# Minibinder variants against the glycine cleavage system H protein

The target was the glycine cleavage system H protein from Pseudomonadota.

Target sequence: MTTMYTNDHEWINIEDHEAATVGITHHAQDALGDVVFVDLPAVGSTFKKGDVAGVVESVKAAADLYMPVSGDVVEVNEALRADPSLANTDPLGNGWFFKVHVADMAEFEQLLDAPAYDLLVKNS

Starting binder sequence: SQEEAEARLKQALLAIMKGAQRRYREDLAAAGGADEDEVWQRYRRRMRRHFRRYRRLLAEIRQ

A model of the two together, with the target as the first chain:
Amino acid sequence: MTTMYTNDHEWINIEDHEAATVGITHHAQDALGDVVFVDLPAVGSTFKKGDVAGVVESVKAAADLYMPVSGDVVEVNEALRADPSLANTDPLGNGWFFKVHVADMAEFEQLLDAPAYDLLVKNS
Amino acid sequence: SQEEAEARLKQALLAIMKGAQRRYREDLAAAGGADEDEVWQRYRRRMRRHFRRYRRLLAEIRQ
């Protein structure tokens, strides 16, 4: 399992031969505050890296959710749709957003690894 | 005060959101797997409308 990060505070991880899972980091959920609605992409949608795939709404702010890599959405977290607070209470686990079949692994390999992301957060 | 007005607006939004979330869960359960996308789209449209109104009112309070 390999986890990579974006400059926009999304995480994406891949287990061998599985669809990648996407969510927001602990830093992102803390900055947003109480998440009250998530607008997740439709299953079957195709996106390019950097496309807006969804929106996270909190009382404090709204944030676009950007596709970390090009690919097809194969699953969305229905529990999160029904209970957006999972994005706050368990952002790295049960608060996952959607799963993607990655079209171009080079895009995944170019993302921030954990040390690079940690440095990004410390400098912010 | 401005802080009191914002707190009231936040409380009103949260009450509306909780009601809409509960309604969504009920509608989803009633669909039993059928028409789940339509149930989602109806809920999505409602929530986005509430957020737009909330932000507009918040901006007015802060002027």
């Amino acid at each position: 399992m390999t986890t990579m990060y974006t400059n926009d505070h999304e995480w994406i991880n891949i287990e061998d031969h599985e669809a990648a899972t996407v969510g927001i980091t602990h830093h992102a959920q803390d900055a947003l505050g109480d998440v009250v609605f998530v607008d997740l992409p439709a299953v079957g949608s195709t996106f390019k890296k950097g496309d807006v795939a969804g929106v996270v709404e909190s009382v404090k702010a709204a944030a676009d959710l950007y596709m970390p890599v090009s690919g097809d959405v194969v699953e969305v977290n229905e529990a999160l749709r029904a209970d957006p607070s999972l994005a706050n209470t368990d952002p790295l686990g049960n608060g996952w957003f959607f799963k993607v079949h990655v079209a171009d692994m080079a895009e995944f390999e170019q993302l921030l690894d954990a040390p690079a992301y940690d440095l990004l957060v410390k400098n912010s | 005060s401005q802080e009191e007005a914002e707190a009231r607006l936040k409380q009103a939004l949260l009450a509306i959101m909780k009601g809409a979330q509960r309604r969504y869960r009920e509608d989803l359960a009633a669909a039993g797997g059928a028409d789940e996308d339509e149930v989602w789209q109806r809920y999505r449209r409602r929530m986005r409308r509430h957020f737009r109104r909330y932000r507009r009112l918040l901006a007015e309070i802060r002027q």

All structures and binding outcomes here were computed from models of the complex, and none was measured.

(1) Introducing R44H gave a large decline in predicted binding. In the parent sequence, Arg44 on the binder's second helix lay against target Phe37 and Asp39 and formed a salt bridge with the aspartate. With histidine, the binder could not be placed reliably. Histidine is shorter and mostly uncharged, so it probably could not replace that charge pairing. Arg44 was kept.

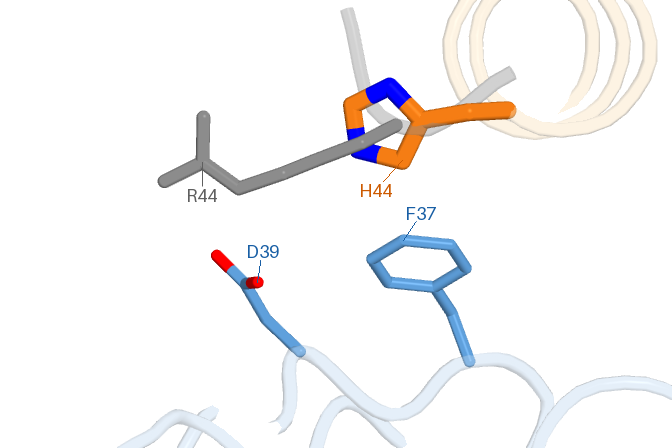
R44H beside target Phe37 and Asp39, with the old side chain in gray, the new one in orange and target residues in blue. These views use one predicted model apiece and draw its polar contacts as dashes; some don't hold up in repeat predictions, and the text doesn't count them.

(2) According to the prediction, R48Y made the binder better at holding the target. Arg48, on the second helix, had formed another salt bridge with target Asp39. Tyrosine hydrogen-bonded to that aspartate instead and rested against both it and target Phe37. The added ring contact may have outweighed the loss of the charge, and of a hydrogen bond from binder Tyr54 to the backbone of target Val59. This mutant became the parent sequence.

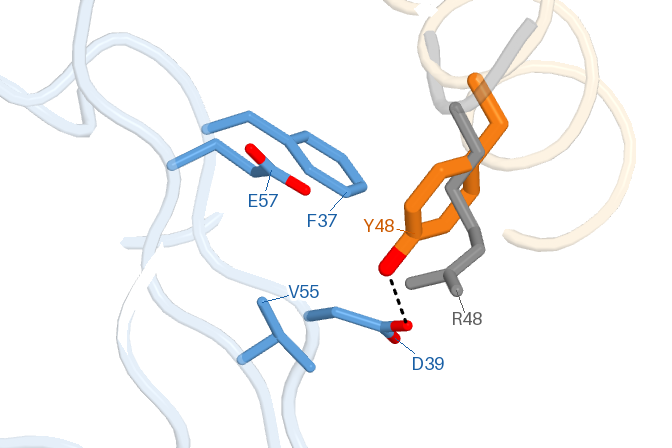
R48Y with target Phe37, Asp39, Val55 and Glu57.

(3) The L14T mutant was classified as affinity-neutral in the prediction. Leu14, on the first helix, had leaned on target Val59, which the smaller threonine only grazed. Neighboring binder Leu13 settled against the valine, perhaps making up the lost nonpolar contact. The swap was not carried forward.

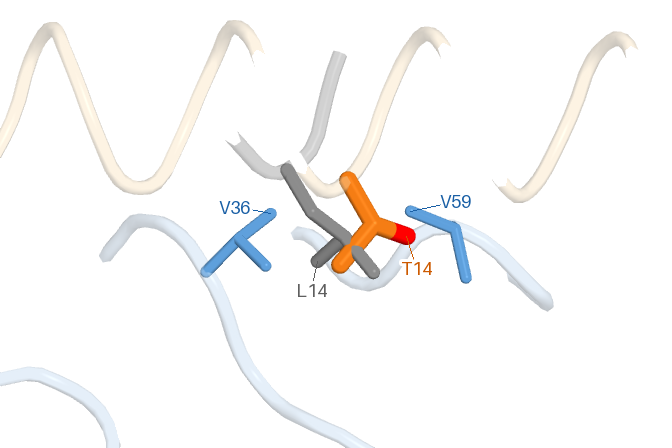
L14T near target Val36 and Val59.

(4) The predicted affinity of the Y24D mutant came out far behind that of the parent sequence. Tyr24, on the first helix, had lain against target Arg81 and Ala82, and with aspartate the model found no dependable binding arrangement. Although an acid might seem a natural partner for arginine, this patch appeared to need the reach and broad surface of the ring. Tyr24 stayed.

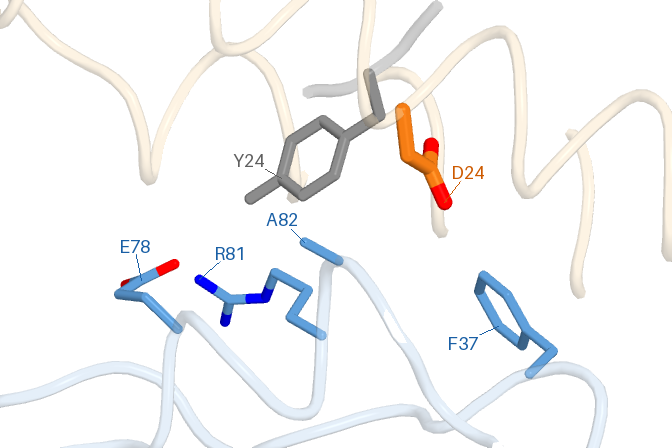
Y24D with target Phe37, Glu78, Arg81 and Ala82.

(5) Introducing W40Q brought a steep drop in predicted binding. Trp40, on the second helix, had contacted both Phe37 and Arg81 of the target. The mutant's position on the target was uncertain, so no new contacts could be assigned. A flexible, polar amide was probably a poor substitute for the largely nonpolar indole, and the swap was dropped.

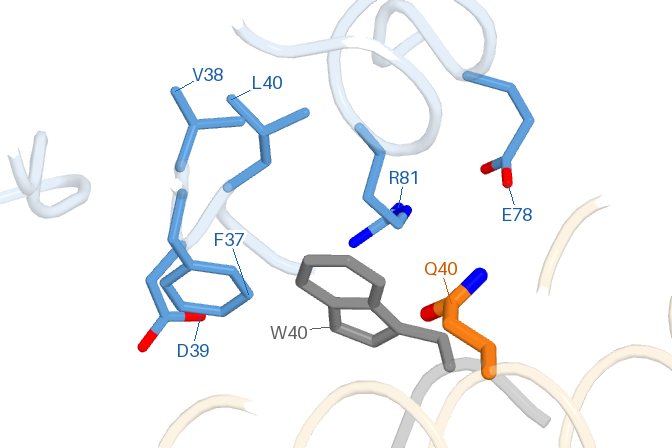
W40Q among target residues including Phe37, Asp39 and Arg81.

(6) According to the prediction, W40Y made the binder worse at holding the target, though less severely than glutamine had. Tyrosine preserved the contacts with target Phe37 and Arg81 and added a hydrogen bond to the backbone of target Val38, while binder Tyr43 gained one to the backbone of Arg81. These contacts did not explain the decline, although burying a hydroxyl can carry a cost. Trp40 remained.

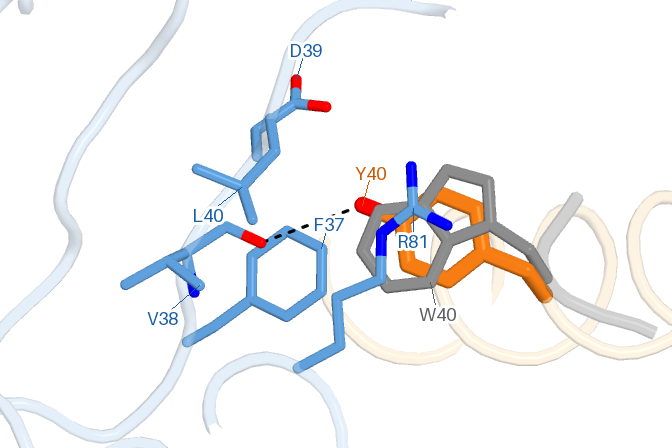
W40Y among target residues including Phe37, Val38 and Arg81.

(7) The prediction classed M47A as strongly affinity-enhancing. At this second-helix position, methionine and alanine both touched target Phe37. With alanine, binder Met17 also reached that ring, and binder Tyr43 and Tyr54 hydrogen-bonded to the target backbone at Arg81 and Val59, respectively. Removing bulk plausibly let both helices seat more closely around the phenylalanine. The swap joined R48Y in the parent sequence.

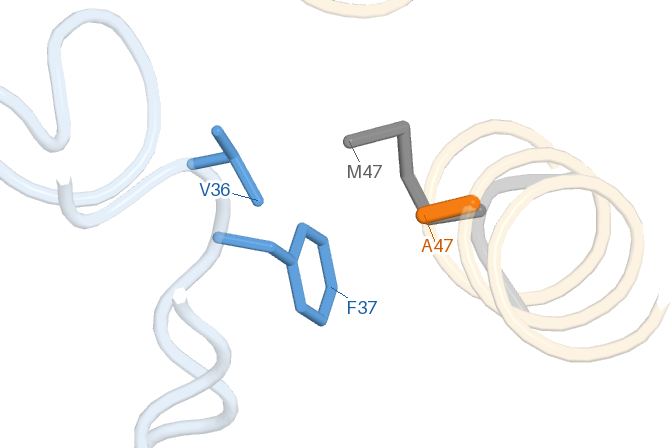
M47A beside target Val36 and Phe37.

(8) Set against the parent sequence, the R8E mutant came out even in computed affinity. Neither arginine nor glutamate at this first-helix position made lasting contact with the target, which probably explained why reversing the charge mattered so little. Arg8 was left in place.

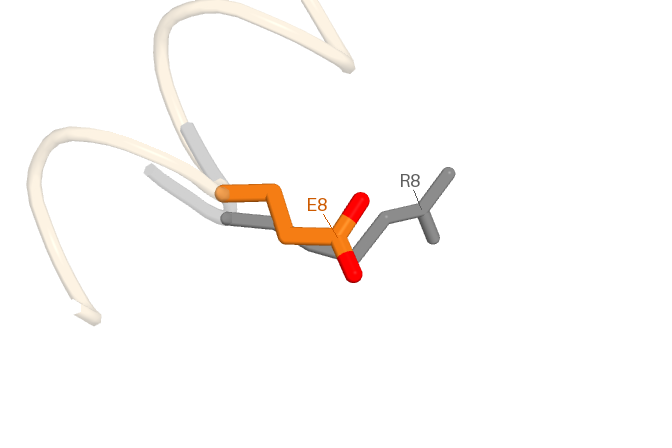
R8E, with no target residue near enough to be drawn.

(9) Introducing Y43L produced a large loss of predicted binding. Tyr43, on the second helix, had sat against target Phe37 while hydrogen-bonding to the backbone of target Arg81. Leucine retained the phenylalanine contact but had no hydroxyl for the bond. Nonpolar contact alone seemed insufficient here, though the swap did not separate the value of the ring from that of its hydroxyl. Tyr43 was kept.

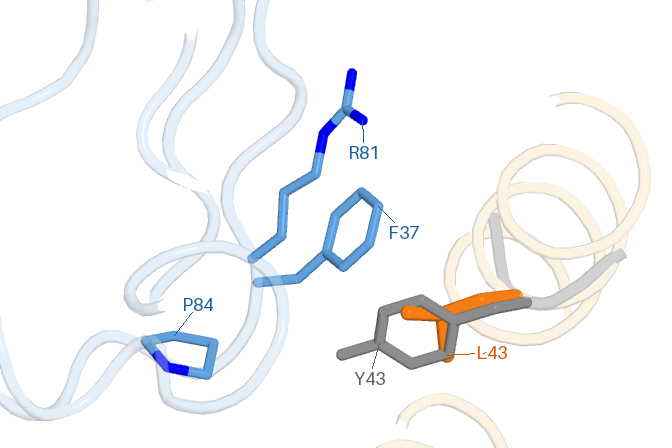
Y43L with target Phe37, Arg81 and Pro84.

(10) In the prediction, L28K left the binder no better or worse at holding the target. Leu28, on the first helix, had only brushed target Glu78, whereas lysine formed a salt bridge with it. Charge pairs at the edge of an interface often yield little because water competes for both partners, and that may have applied here. The parent sequence was unchanged.

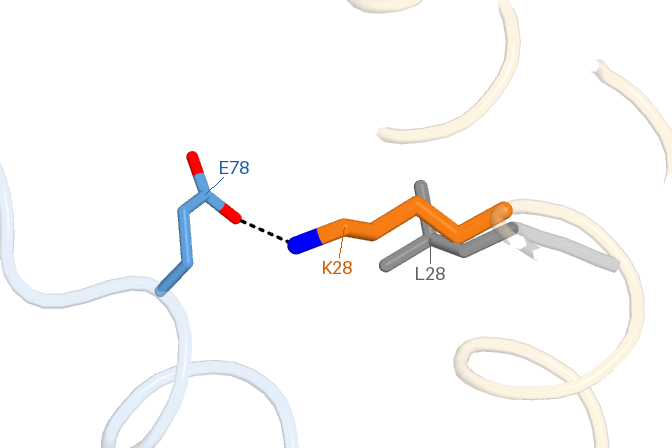
L28K beside target Glu78.

(11) The R25K mutant was classified as neutral for predicted affinity. Arg25, on the first helix, had rested against target Ala82 and hydrogen-bonded to its backbone. Lysine kept the contact without the bond, suggesting that this hydrogen bond contributed little. The swap was not adopted.

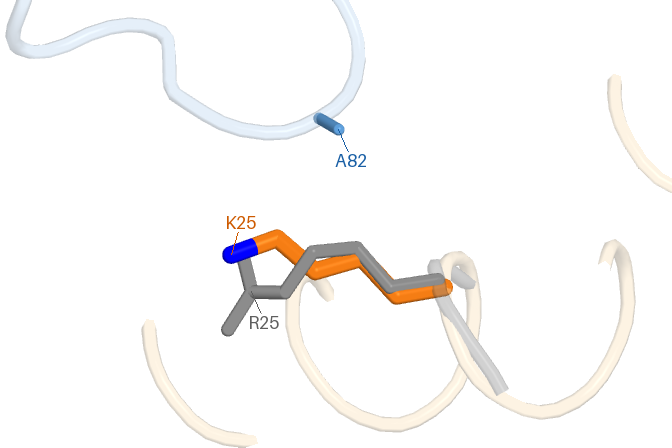
R25K beside target Ala82.

(12) The modeled affinity of the Q21Y mutant fell far behind that of the parent sequence. Gln21, on the first helix, had hydrogen-bonded to the backbone of target Val36 and touched target Pro84. With tyrosine, no trustworthy placement of the binder emerged. The larger, stiffer side chain probably could not fit where the amide had met the backbone. Gln21 stayed.

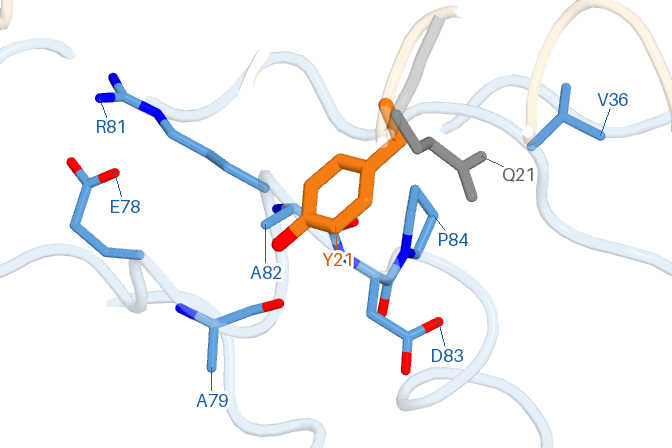
Q21Y laid onto the pose of the parent sequence, near target residues including Val36, Ala82 and Pro84.

(13) Introducing L13H gave no appreciable shift in predicted binding. Leu13, on the first helix, made only glancing contact with target Val59, and histidine made similarly faint contact with target Val36. Trading one marginal contact for another apparently cost little, and leucine was retained.

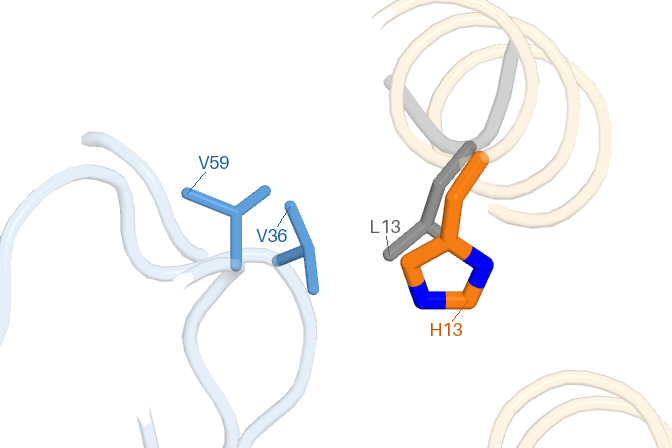
L13H near target Val36 and Val59.

(14) According to the prediction, L13Q made the binder neither better nor worse at holding the target. Glutamine sat more fully against target Val59 than leucine had. Binder Tyr54 gained contact with the same valine, and binder Phe51 gained target Ser58 but lost target Phe37. Hydrogen bonds from binder Tyr24 to target Glu78 and from binder Tyr43 to the target backbone at Arg81 also disappeared. The gains and losses may have canceled, and the swap was set aside.

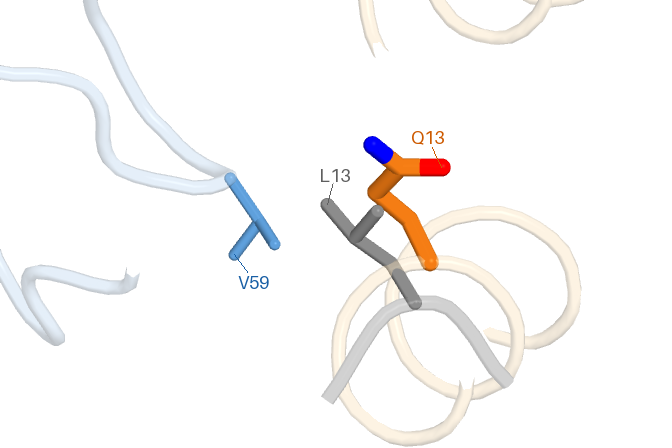
L13Q beside target Val59.

(15) The F51I mutant was classified as affinity-enhancing in the prediction. Isoleucine, on the second helix, met the same target residues as phenylalanine had: Val36, Phe37 and Glu57. Elsewhere, binder Leu13 gained contact with target Val36, binder Tyr54 settled against target Val59, and binder Arg55 hydrogen-bonded to the backbone of target Ala61. A more compact nonpolar side chain may have let these neighbors approach. The swap entered the parent sequence.

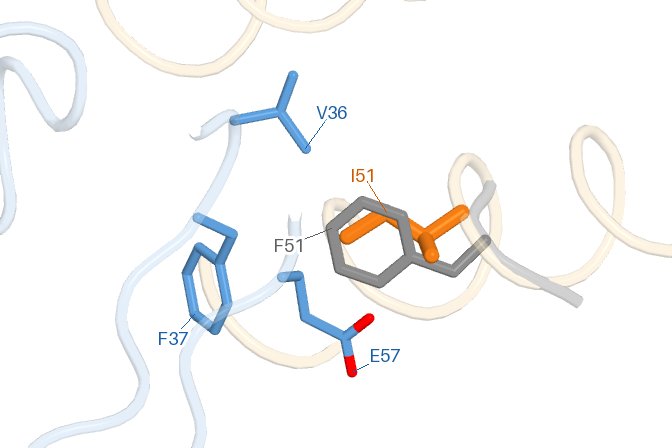
F51I with target Val36, Phe37 and Glu57.

(16) The predicted affinity of the R55Q mutant came out level with that of the parent sequence. Arg55, on the second helix, had formed a salt bridge with target Glu57, hydrogen-bonded to the target backbone at Ser58 and Ala61, and lain against that alanine. Glutamine merely skimmed Glu57. The contacts did not explain why losing so much had so little effect. Arg55 was kept.

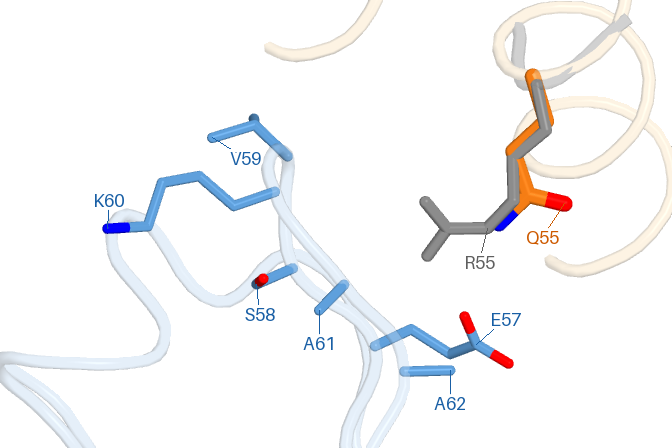
R55Q with the target stretch from Glu57 to Ala62.

(17) Introducing W40L left predicted binding about the same. Leucine kept tryptophan's contact with target Arg81 but lost target Phe37. Binder Tyr43 came to rest against that arginine, and binder Tyr48 gained a hydrogen bond to target Glu57. Taken with the glutamine and tyrosine mutants, this suggested that nonpolar character mattered more than ring size at position 40, although those swaps were made before M47A+F51I. Trp40 remained.

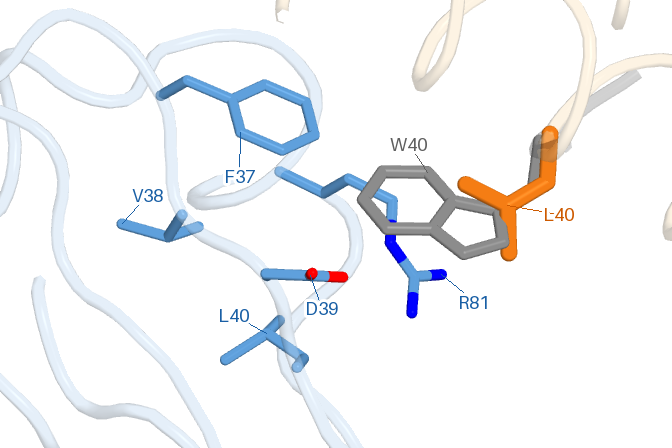
W40L among target residues including Phe37, Leu40 and Arg81.

(18) According to the prediction, L14R made no real difference to the binder's hold on the target. Leu14 had contacted target Val59, whereas arginine lay against target Asp34 and formed a salt bridge with it. The charge pair may have roughly repaid the lost nonpolar contact. The swap was not carried forward.

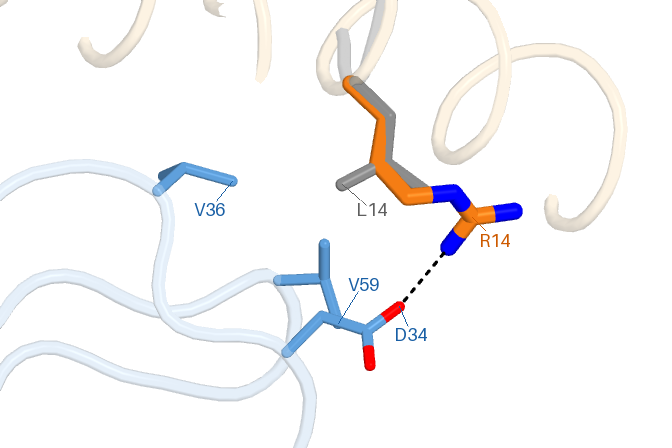
L14R with target Asp34, Val36 and Val59.

The best design overall was mutant 15, carrying M47A+R48Y+F51I. Its predicted binding was far better than that of the starting binder, and its interface was modeled with confidence.

Final binder sequence: SQEEAEARLKQALLAIMKGAQRRYREDLAAAGGADEDEVWQRYRRRAYRHIRRYRRLLAEIRQ

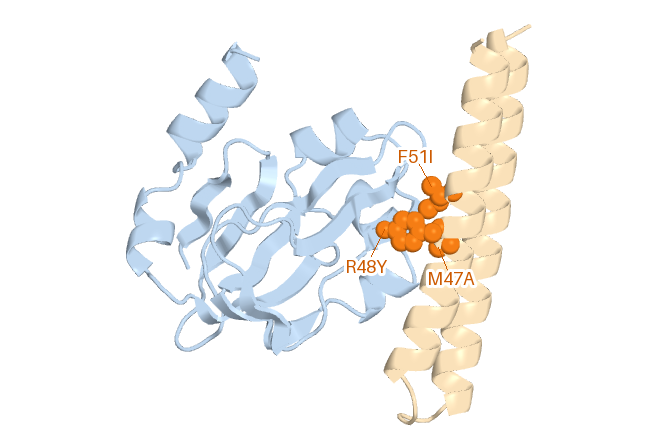
The whole final complex, with the target in pale blue, the binder in pale orange and the side chains of M47A+R48Y+F51I as orange spheres.

The predictions favored a binder that closely surrounded target Phe37 without crowding it. On the second helix, that meant a small residue at 47, a compact nonpolar one at 51, and tryptophan at 40, where leucine also served in the final background. It also meant side chains that touched the ring while making a polar link: binder Tyr43 to the backbone of target Arg81, and binder Arg44 and Tyr48 to target Asp39. On the first helix, the predictions favored a slender amide, Gln21, reaching the backbone of target Val36, and an aromatic ring, Tyr24, over target Arg81 and Ala82.

The choices to avoid, by prediction, were tyrosine at binder position 21, aspartate at 24, glutamine or tyrosine at 40, leucine at 43 and histidine at 44. Binder positions 8, 13, 14, 25, 28 and 55 tolerated the swaps tried, and new salt bridges to target Asp34 or Glu78 brought no clear benefit. Every predicted gain came from changing a side chain beside target Phe37.